Client: What is the target here, and where on it does the binder sit?

Consultant: It is a PilZ domain-containing protein from Planctomycetota, possibly one domain of a longer chain. PilZ domains are best known as bacterial sensors of cyclic di-GMP. The site is a face of neighbouring strands with two characters. F49, P51, V52, F68, G69, I70 and V72 make it largely greasy, while K53, D94 and D95 add charge. Loops at the rim bring R5, R6, R36, D22 and D97.

Client: These are the sequences I have. The binder is an antibody Fv with a heavy chain (HC) and a light chain (LC), each numbered sequentially from its first residue.
Target: MSEERRVSPRFGTNFPVTLYVDGNTFPANSINLSERGVCCETTEYFPSFTPVKITLDLPVKNETVEGFGIIVRVRNGMSAGAKGKTYLTSIHFDDIDSDERQKIATYLSVAGNINVG
Starting binder: VH: DVQLQESGPSLVKPSQTLSLTCSVTGDLSGELFDSWIRKFPGNRLEYMGYVFGSEIVHYNPSLKSRISITRDTSKNQYYLDLNSVTTEDTATYYCANFFQRYWGQGTLVTVSA VL: DIVLTQSPATLSVTPGNSVSLSCRASQSIQEFLHWYQQKSHESPRLLIKYASRRASGIPSRFSGSGSGTDFTLSINSVETEDFGMYFCQQRLTRPPTFGGGTKLEIK

Consultant: One caution covers everything below: structures and outcomes alike are what a prediction model leads us to expect, not measurements, and real binding may differ. Each mutant is compared with the best design so far, which at first is the starting binder.

Client: The first mutant combines HC S29Y, HC N97D and LC Y50V. What do those residues do beforehand?

Consultant: HC S29 hydrogen-bonds through its backbone to target R36, and HC N97 has no steady contact. LC Y50 lies against target F68 and D94 and hydrogen-bonds to D94. The mutant is far inferior by the score, and the best design so far stays. The model cannot place it confidently, so no new contacts can be read. Valine has neither tyrosine's ring nor its hydroxyl, which may contribute, but three edits share the blame.

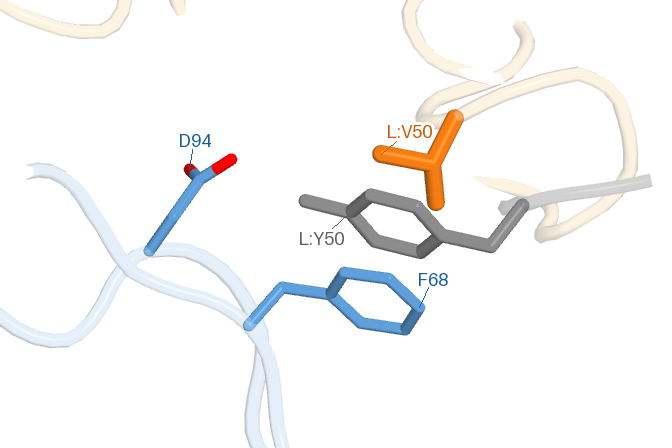
Close-up of LC Y50V, with the old side chain in gray, the new one in orange and target residues F68 and D94 in blue. Throughout, dashed lines are the polar contacts of just the one model drawn; only those that persist from model to model count as bonds in the text.

Client: The next mutant has HC L28R, LC Q30G and LC Y50T.

Consultant: HC L28 has no steady contact, LC Q30 rests on target D22, and LC Y50 has the F68 and D94 contacts just described. By the score this one is also far inferior, so nothing is carried forward. Again the predicted placement is too uncertain to read. Threonine keeps a hydroxyl but loses the aromatic ring, a plausible part of the problem that the other two edits leave unproven.

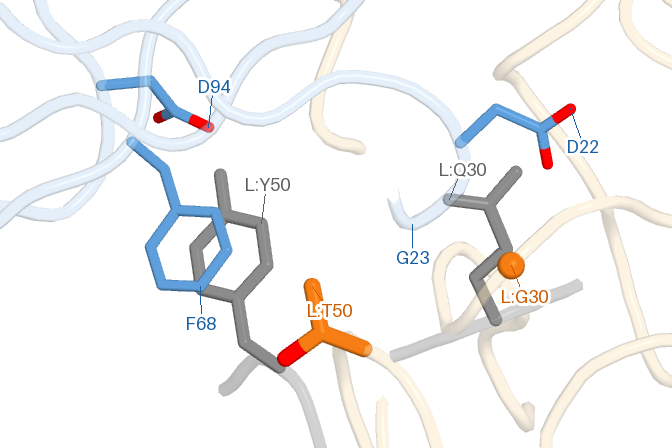
Close-up of LC Y50T and LC Q30G, with target residues D22, G23, F68 and D94.

Client: What about HC I56S, HC F99L and LC Y50R together?

Consultant: HC I56 covers target F49, HC F99 sits against H92 and D94, and LC Y50 is as before. The mutant is inferior by the score, and the best design so far is unchanged. Here the contacts are readable, in a shifted pose. S56 hydrogen-bonds to the backbone of V72, L99 touches I70 and D94, and R50 forms salt bridges with D94 and D95 while still touching F68. Elsewhere, LC F32 loses V52 and LC R53 loses F68. Arginine's charge suits the aspartates, yet that evidently doesn't offset the combined changes, perhaps because greasy contact is lost.

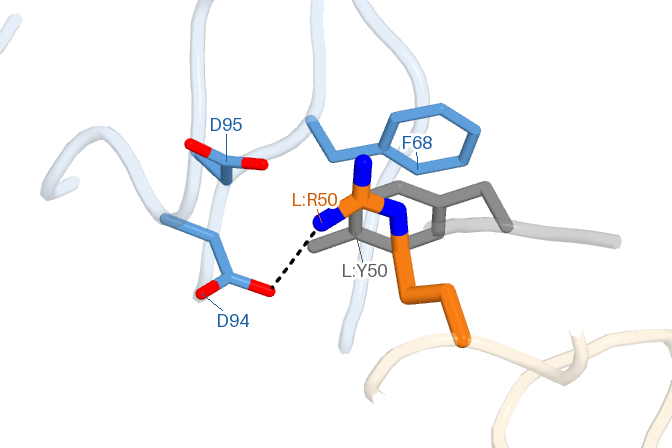
Close-up of LC Y50R, with target residues F68, D94 and D95.

Client: Now a single edit, HC E31Q.

Consultant: HC E31 has no steady contact with the target. Even so, the mutant is inferior by the score, and E31 stays. Q31 has no steady contact either. The edit removes a negative charge, but the contacts don't explain the result.

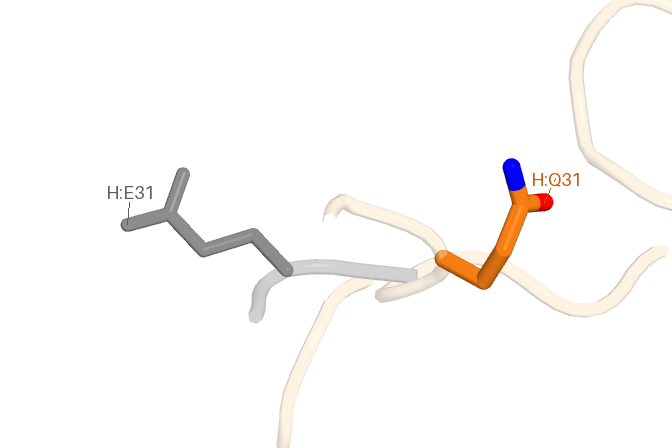
Close-up of HC E31Q, with the old binder laid onto the new pose and no target residue close enough to be drawn.

Client: Next come HC F99M, LC E31D and LC F32Y.

Consultant: HC F99 touches target H92 and D94. LC E31 forms a salt bridge with K53 and lies on F68, while LC F32 is buried among P51, V52 and F68. This mutant is inferior by the score, so all three originals remain. Its placement is not confident enough to give new contacts. One possible factor is that F32Y puts a polar hydroxyl into a greasy patch, though the edits can't be separated.

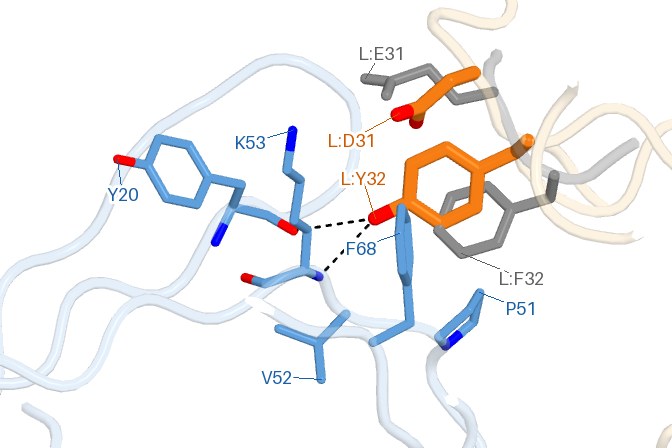
Close-up of LC F32Y and LC E31D, with target residues Y20, P51, V52, K53 and F68.

Client: And HC L28A, LC Y50R and LC L92Y?

Consultant: HC L28 has no steady contact, LC Y50 holds F68 and D94, and LC L92 rests on target P51. The mutant is far inferior by the score and is dropped. The model gives no trustworthy placement, so its contacts can't say why. Y50R appears for the second time in a losing combination, but never alone.

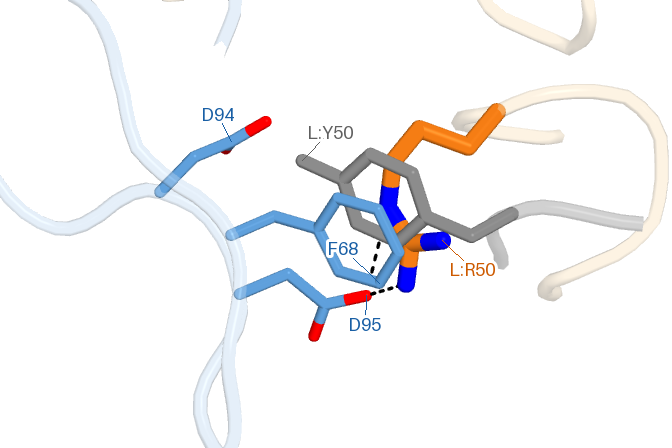
Close-up of LC Y50R, with target residues F68, D94 and D95.

Client: Does a larger ring do better? This mutant has LC Y50W, with HC N97D and HC R101I.

Consultant: LC Y50 starts from the same contacts with F68 and D94, while HC N97 and HC R101 have none that are steady. By the score, the result is far inferior, and the best design so far stands. The pose is again too doubtful to interpret. Tryptophan keeps aromaticity but is bulkier, so size may matter here; the two HC edits, both of which alter charge, could equally be responsible.

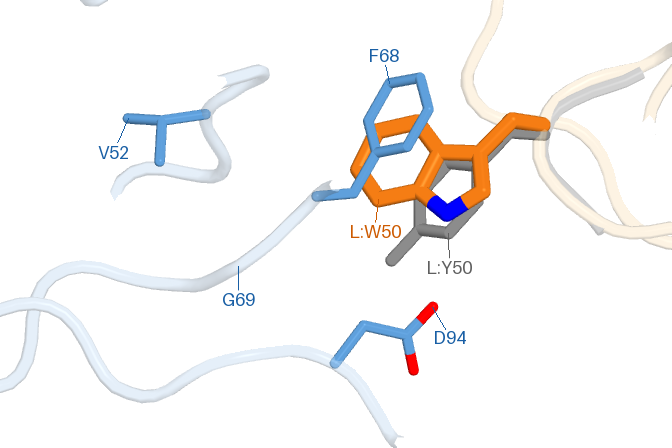
Close-up of LC Y50W, with the mutant laid onto the earlier design's pose and target residues V52, F68, G69 and D94.

Client: HC G53L is on its own next.

Consultant: HC G53 has no steady contact. The mutant is neither superior nor inferior by the score, and the glycine stays. L53 finds no steady contact either, which fits a neutral result.

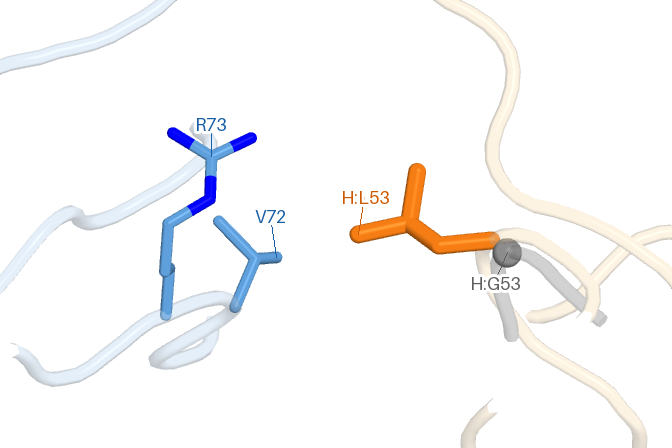
Close-up of HC G53L, with the old binder laid onto the new pose and target residues V72 and R73.

Client: Then HC G30D, HC I56N and HC V57I.

Consultant: Only HC I56 has a steady contact beforehand, on target F49. This mutant is superior by the score and becomes the best design so far, so all three edits are carried forward. The pose shifts: D30 comes lightly against R36 and H92, N56 still covers F49, I57 has no steady contact, and HC S29 now touches V7. An acidic D30 near the basic R36 is a reasonable partial explanation, but no single edit can take the credit.

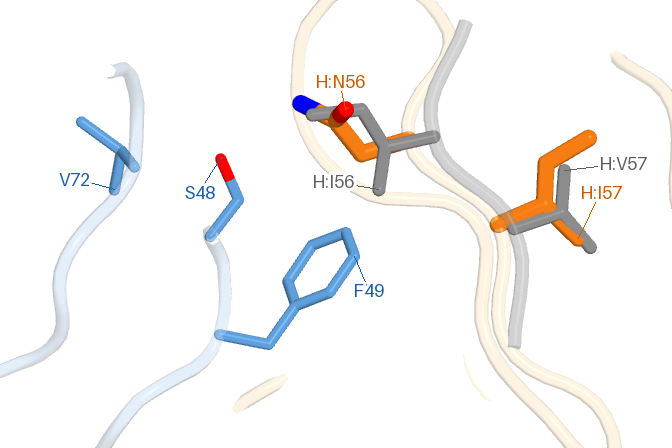
Close-up of HC I56N and HC V57I, with the old binder laid onto the new pose and target residues S48, F49 and V72.

Client: With those in place, what does HC S29D do?

Consultant: HC S29 now rests on target V7. The mutant is level with the best design so far by the score, and S29 is kept. D29 makes only light contact with E4, R5, V7 and R36, and HC L32 loses H92. Aspartate's charge suits the arginines but not E4, which may be why nothing is gained overall.

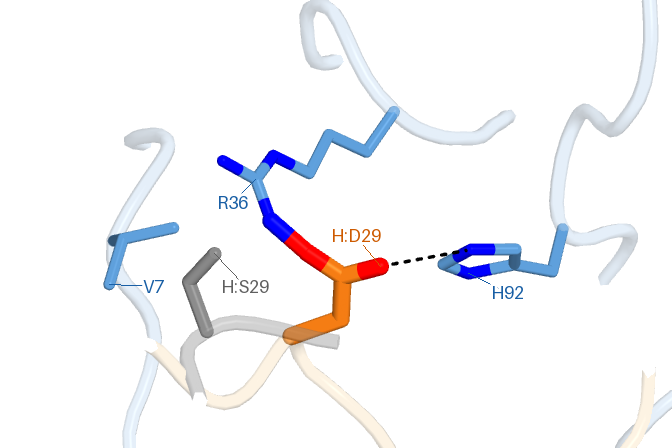
Close-up of HC S29D, with target residues V7, R36 and H92.

Client: Next are HC N56Q, LC Y50R and LC L92M.

Consultant: HC N56 covers target F49. LC Y50 now reaches F68, D94 and D95, with its hydrogen bond to D94, and LC L92 lightly meets D22 and P51. The mutant is far inferior by the score, and none of it is kept. In a shifted pose, Q56 moves to R73, R50 bridges to D95 and touches F68, and M92 rests on P51. LC R91, R94 and P96 gain F49, but HC S29 loses V7, HC F52 loses F49, and LC E31 loses its salt bridge with K53. The loss of that charge pair may contribute, though which edit causes it is unclear.

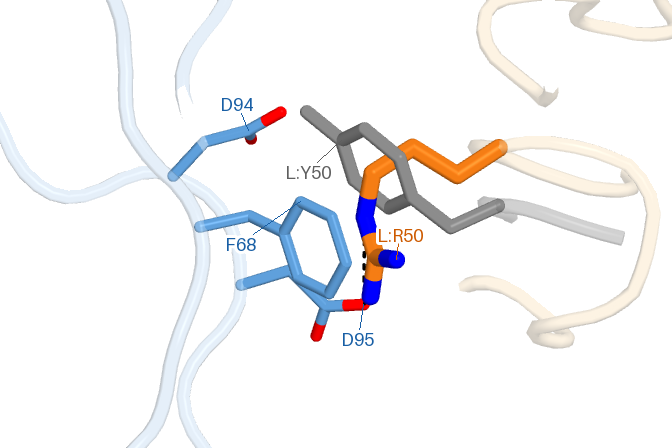
Close-up of LC Y50R, with target residues F68, D94 and D95.

Client: And HC F52L, HC I57Y and LC Y50F?

Consultant: HC F52 lies across target F49 and V72, HC I57 has no steady contact, and LC Y50 has its usual F68, D94 and D95 contacts. By the score the mutant is inferior, so the best design so far holds. L52 keeps only a light touch on V72, and Y57 contacts nothing steadily. F50 stays on F68 and D94 but has no hydroxyl, so the hydrogen bond goes. The pose also shifts, and LC K49 loses its salt bridge with D94. Lost polar contacts around D94 may explain part of this, but the edits are not isolated.

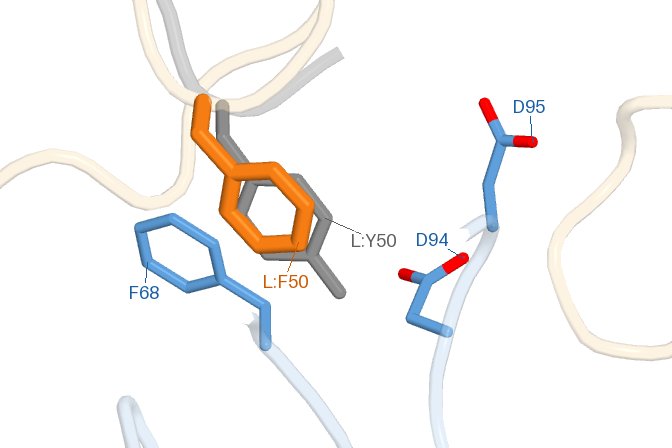
Close-up of LC Y50F, with target residues F68, D94 and D95.

Client: LC K49 is edited directly in the next mutant, K49H.

Consultant: LC K49 forms salt bridges with target D94 and D95. The mutant comes out about equal by the score, and the lysine stays. H49 hydrogen-bonds to D95 and rests against it, while HC R101 gains a salt bridge with D94. That new charge pair may compensate for the lost lysine.

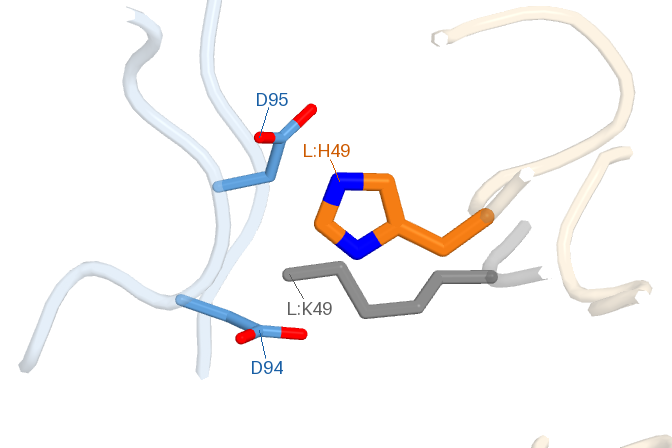
Close-up of LC K49H, with target residues D94 and D95.

Client: What about HC S29R with HC F52I?

Consultant: HC S29 touches target V7, and HC F52 covers F49 and V72. The pair is superior by the score, so both edits are carried forward. R29 rests on R6 and hydrogen-bonds through its backbone to R36, despite sitting near that residue's matching positive charge. I52 keeps F49 but gives up V72, and LC R53 loses a salt bridge with D97. The contacts don't clearly explain the gain, and the two edits share it.

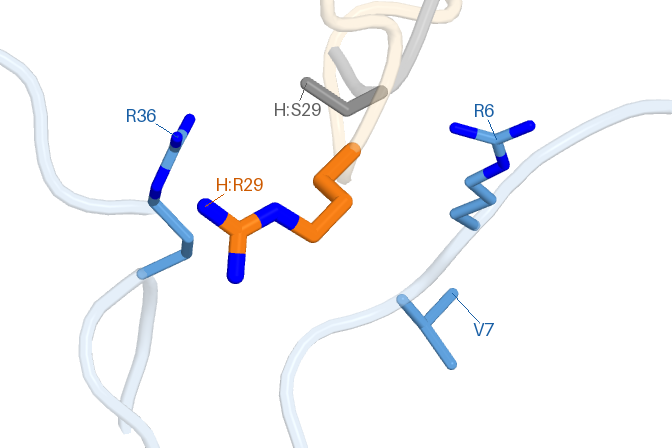
Close-up of HC S29R, with target residues R6, V7 and R36.

Client: Now HC L28F and HC N56H.

Consultant: HC L28 lightly meets target R6, and HC N56 covers F49. By the score this mutant is on a par with the best design so far, which stays. F28 moves onto R5, and H56 still covers F49. Keeping that F49 contact fits the unchanged result.

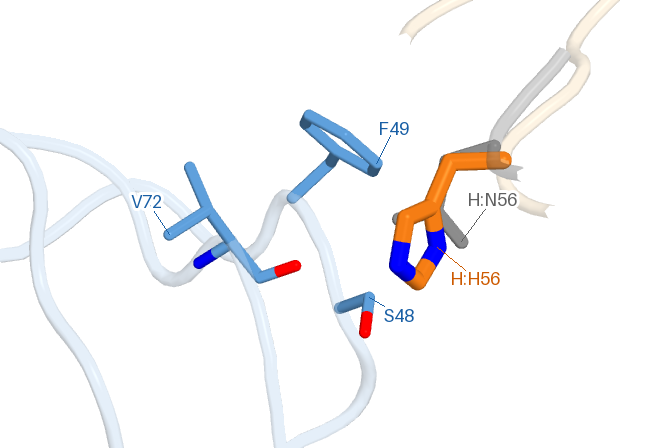
Close-up of HC N56H, with target residues S48, F49 and V72.

Client: LC P96Y comes alone.

Consultant: LC P96 has no steady contact. The mutant is superior by the score and becomes the best design so far, and here the credit belongs to one edit. Y96 makes light contact with target F49, LC R53 regains its salt bridge with D97, and LC L92 lets go of P51. An aromatic ring near F49 and the restored charge pair are plausible reasons.

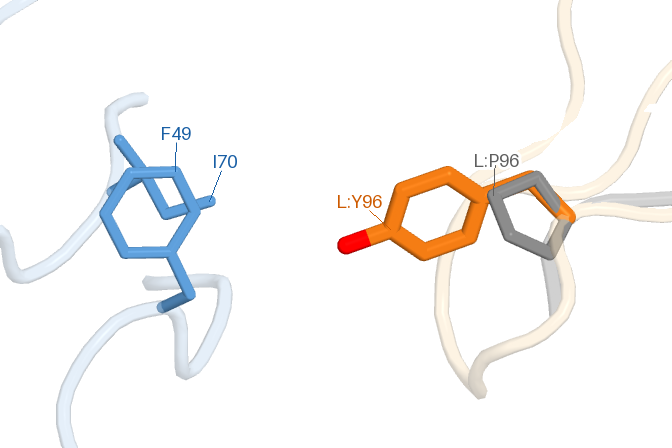
Close-up of LC P96Y, with target residues F49 and I70.

Client: Next, HC N56D and LC R53T.

Consultant: HC N56 covers target F49. LC R53 lies on F68 and D95 and forms salt bridges with D95 and D97. The mutant is inferior by the score, and both originals stay. D56 still covers F49 and HC R29 gains V7, but T53 keeps only D95, through a hydrogen bond and close contact. Losing arginine's positive charge beside two aspartates may well hurt, though N56D could share the blame.

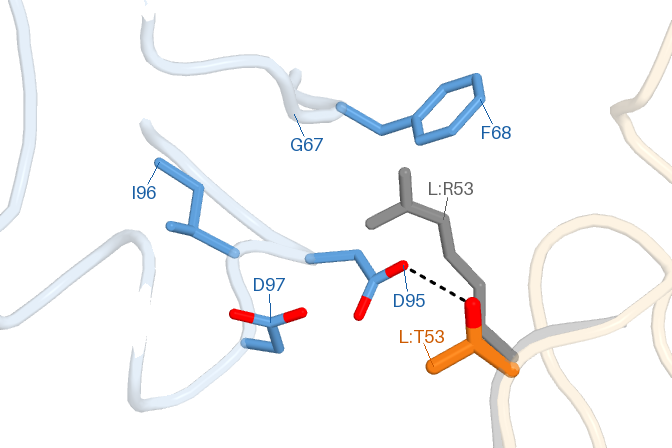
Close-up of LC R53T, with target residues G67, F68, D95, I96 and D97.

Client: And HC L32G, HC G53L and LC T93S?

Consultant: HC L32 rests on target H92, while HC G53 and LC T93 have no steady contact. This mutant is inferior by the score and is not kept. G32 and S93 contact nothing steadily, and L53 reaches V72. HC F33 gains V72 and H92, and LC R94 gains F49. Glycine has no side chain to replace leucine's contact, a possible cause, but the edits came together.

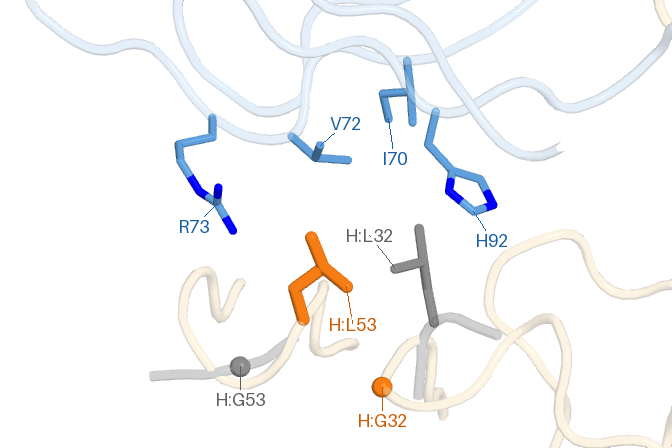
Close-up of HC L32G and HC G53L, with target residues I70, V72, R73 and H92.

Client: So which design finishes on top?

Consultant: The one that gained LC P96Y. It also carries HC S29R, G30D, F52I, I56N and V57I, and is far superior to the starting binder by the score. Its predicted interface is confident, and D30 now forms a salt bridge with target R36. Whether it really binds is unknown.
Final binder: VH: DVQLQESGPSLVKPSQTLSLTCSVTGDLRDELFDSWIRKFPGNRLEYMGYVIGSENIHYNPSLKSRISITRDTSKNQYYLDLNSVTTEDTATYYCANFFQRYWGQGTLVTVSA VL: DIVLTQSPATLSVTPGNSVSLSCRASQSIQEFLHWYQQKSHESPRLLIKYASRRASGIPSRFSGSGSGTDFTLSINSVETEDFGMYFCQQRLTRPYTFGGGTKLEIK

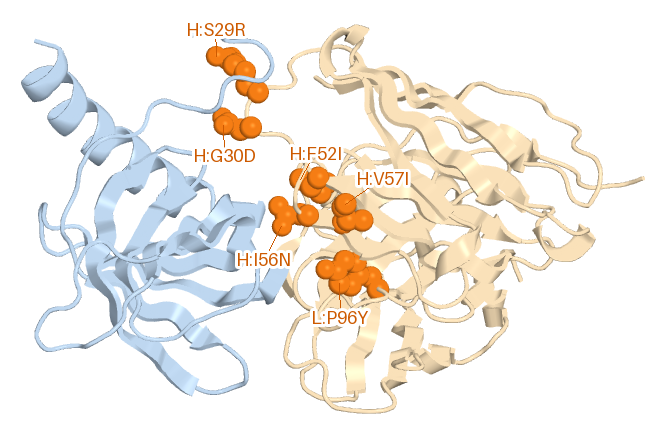
The whole final complex, with the target in pale blue, the binder in pale orange and the side chains that differ from the start as orange spheres.

Client: What does this target want from a binder?

Consultant: The predictions favor a greasy, aromatic core with charges matched around it. On the light chain, they favor a tyrosine at Y50, which pairs a ring on F68 with a hydrogen bond to D94. Valine, threonine, arginine, tryptophan and phenylalanine all appear there in inferior mutants, though always alongside other edits. F32 fills the greasy patch at P51 and F68, and E31 answers K53. R53 answers D95 and D97, so a positive side chain looks useful there. K49 also meets the aspartates, but histidine does about as well. Tyrosine at 96 is the clearest single gain.

On the heavy chain, F98 and F99 cover I70 and its neighbours, with F98 never tested; leucine and methionine at 99 appear only in inferior combinations. Y50, I52 and N56 cover F49. At 56, asparagine and histidine both serve, while glutamine leaves F49 in a far inferior mutant. L32 offers H92 a greasy side chain, and D30 offers R36 a negative charge. R29 belongs to a superior pair, but its own share is unknown.

What to avoid, with due doubt, is trading away LC Y50's mix of ring and hydroxyl, or removing charges that face opposite charges. Lack of contact doesn't make a position free to change, either: HC E31Q touches nothing steadily and is still inferior by the score.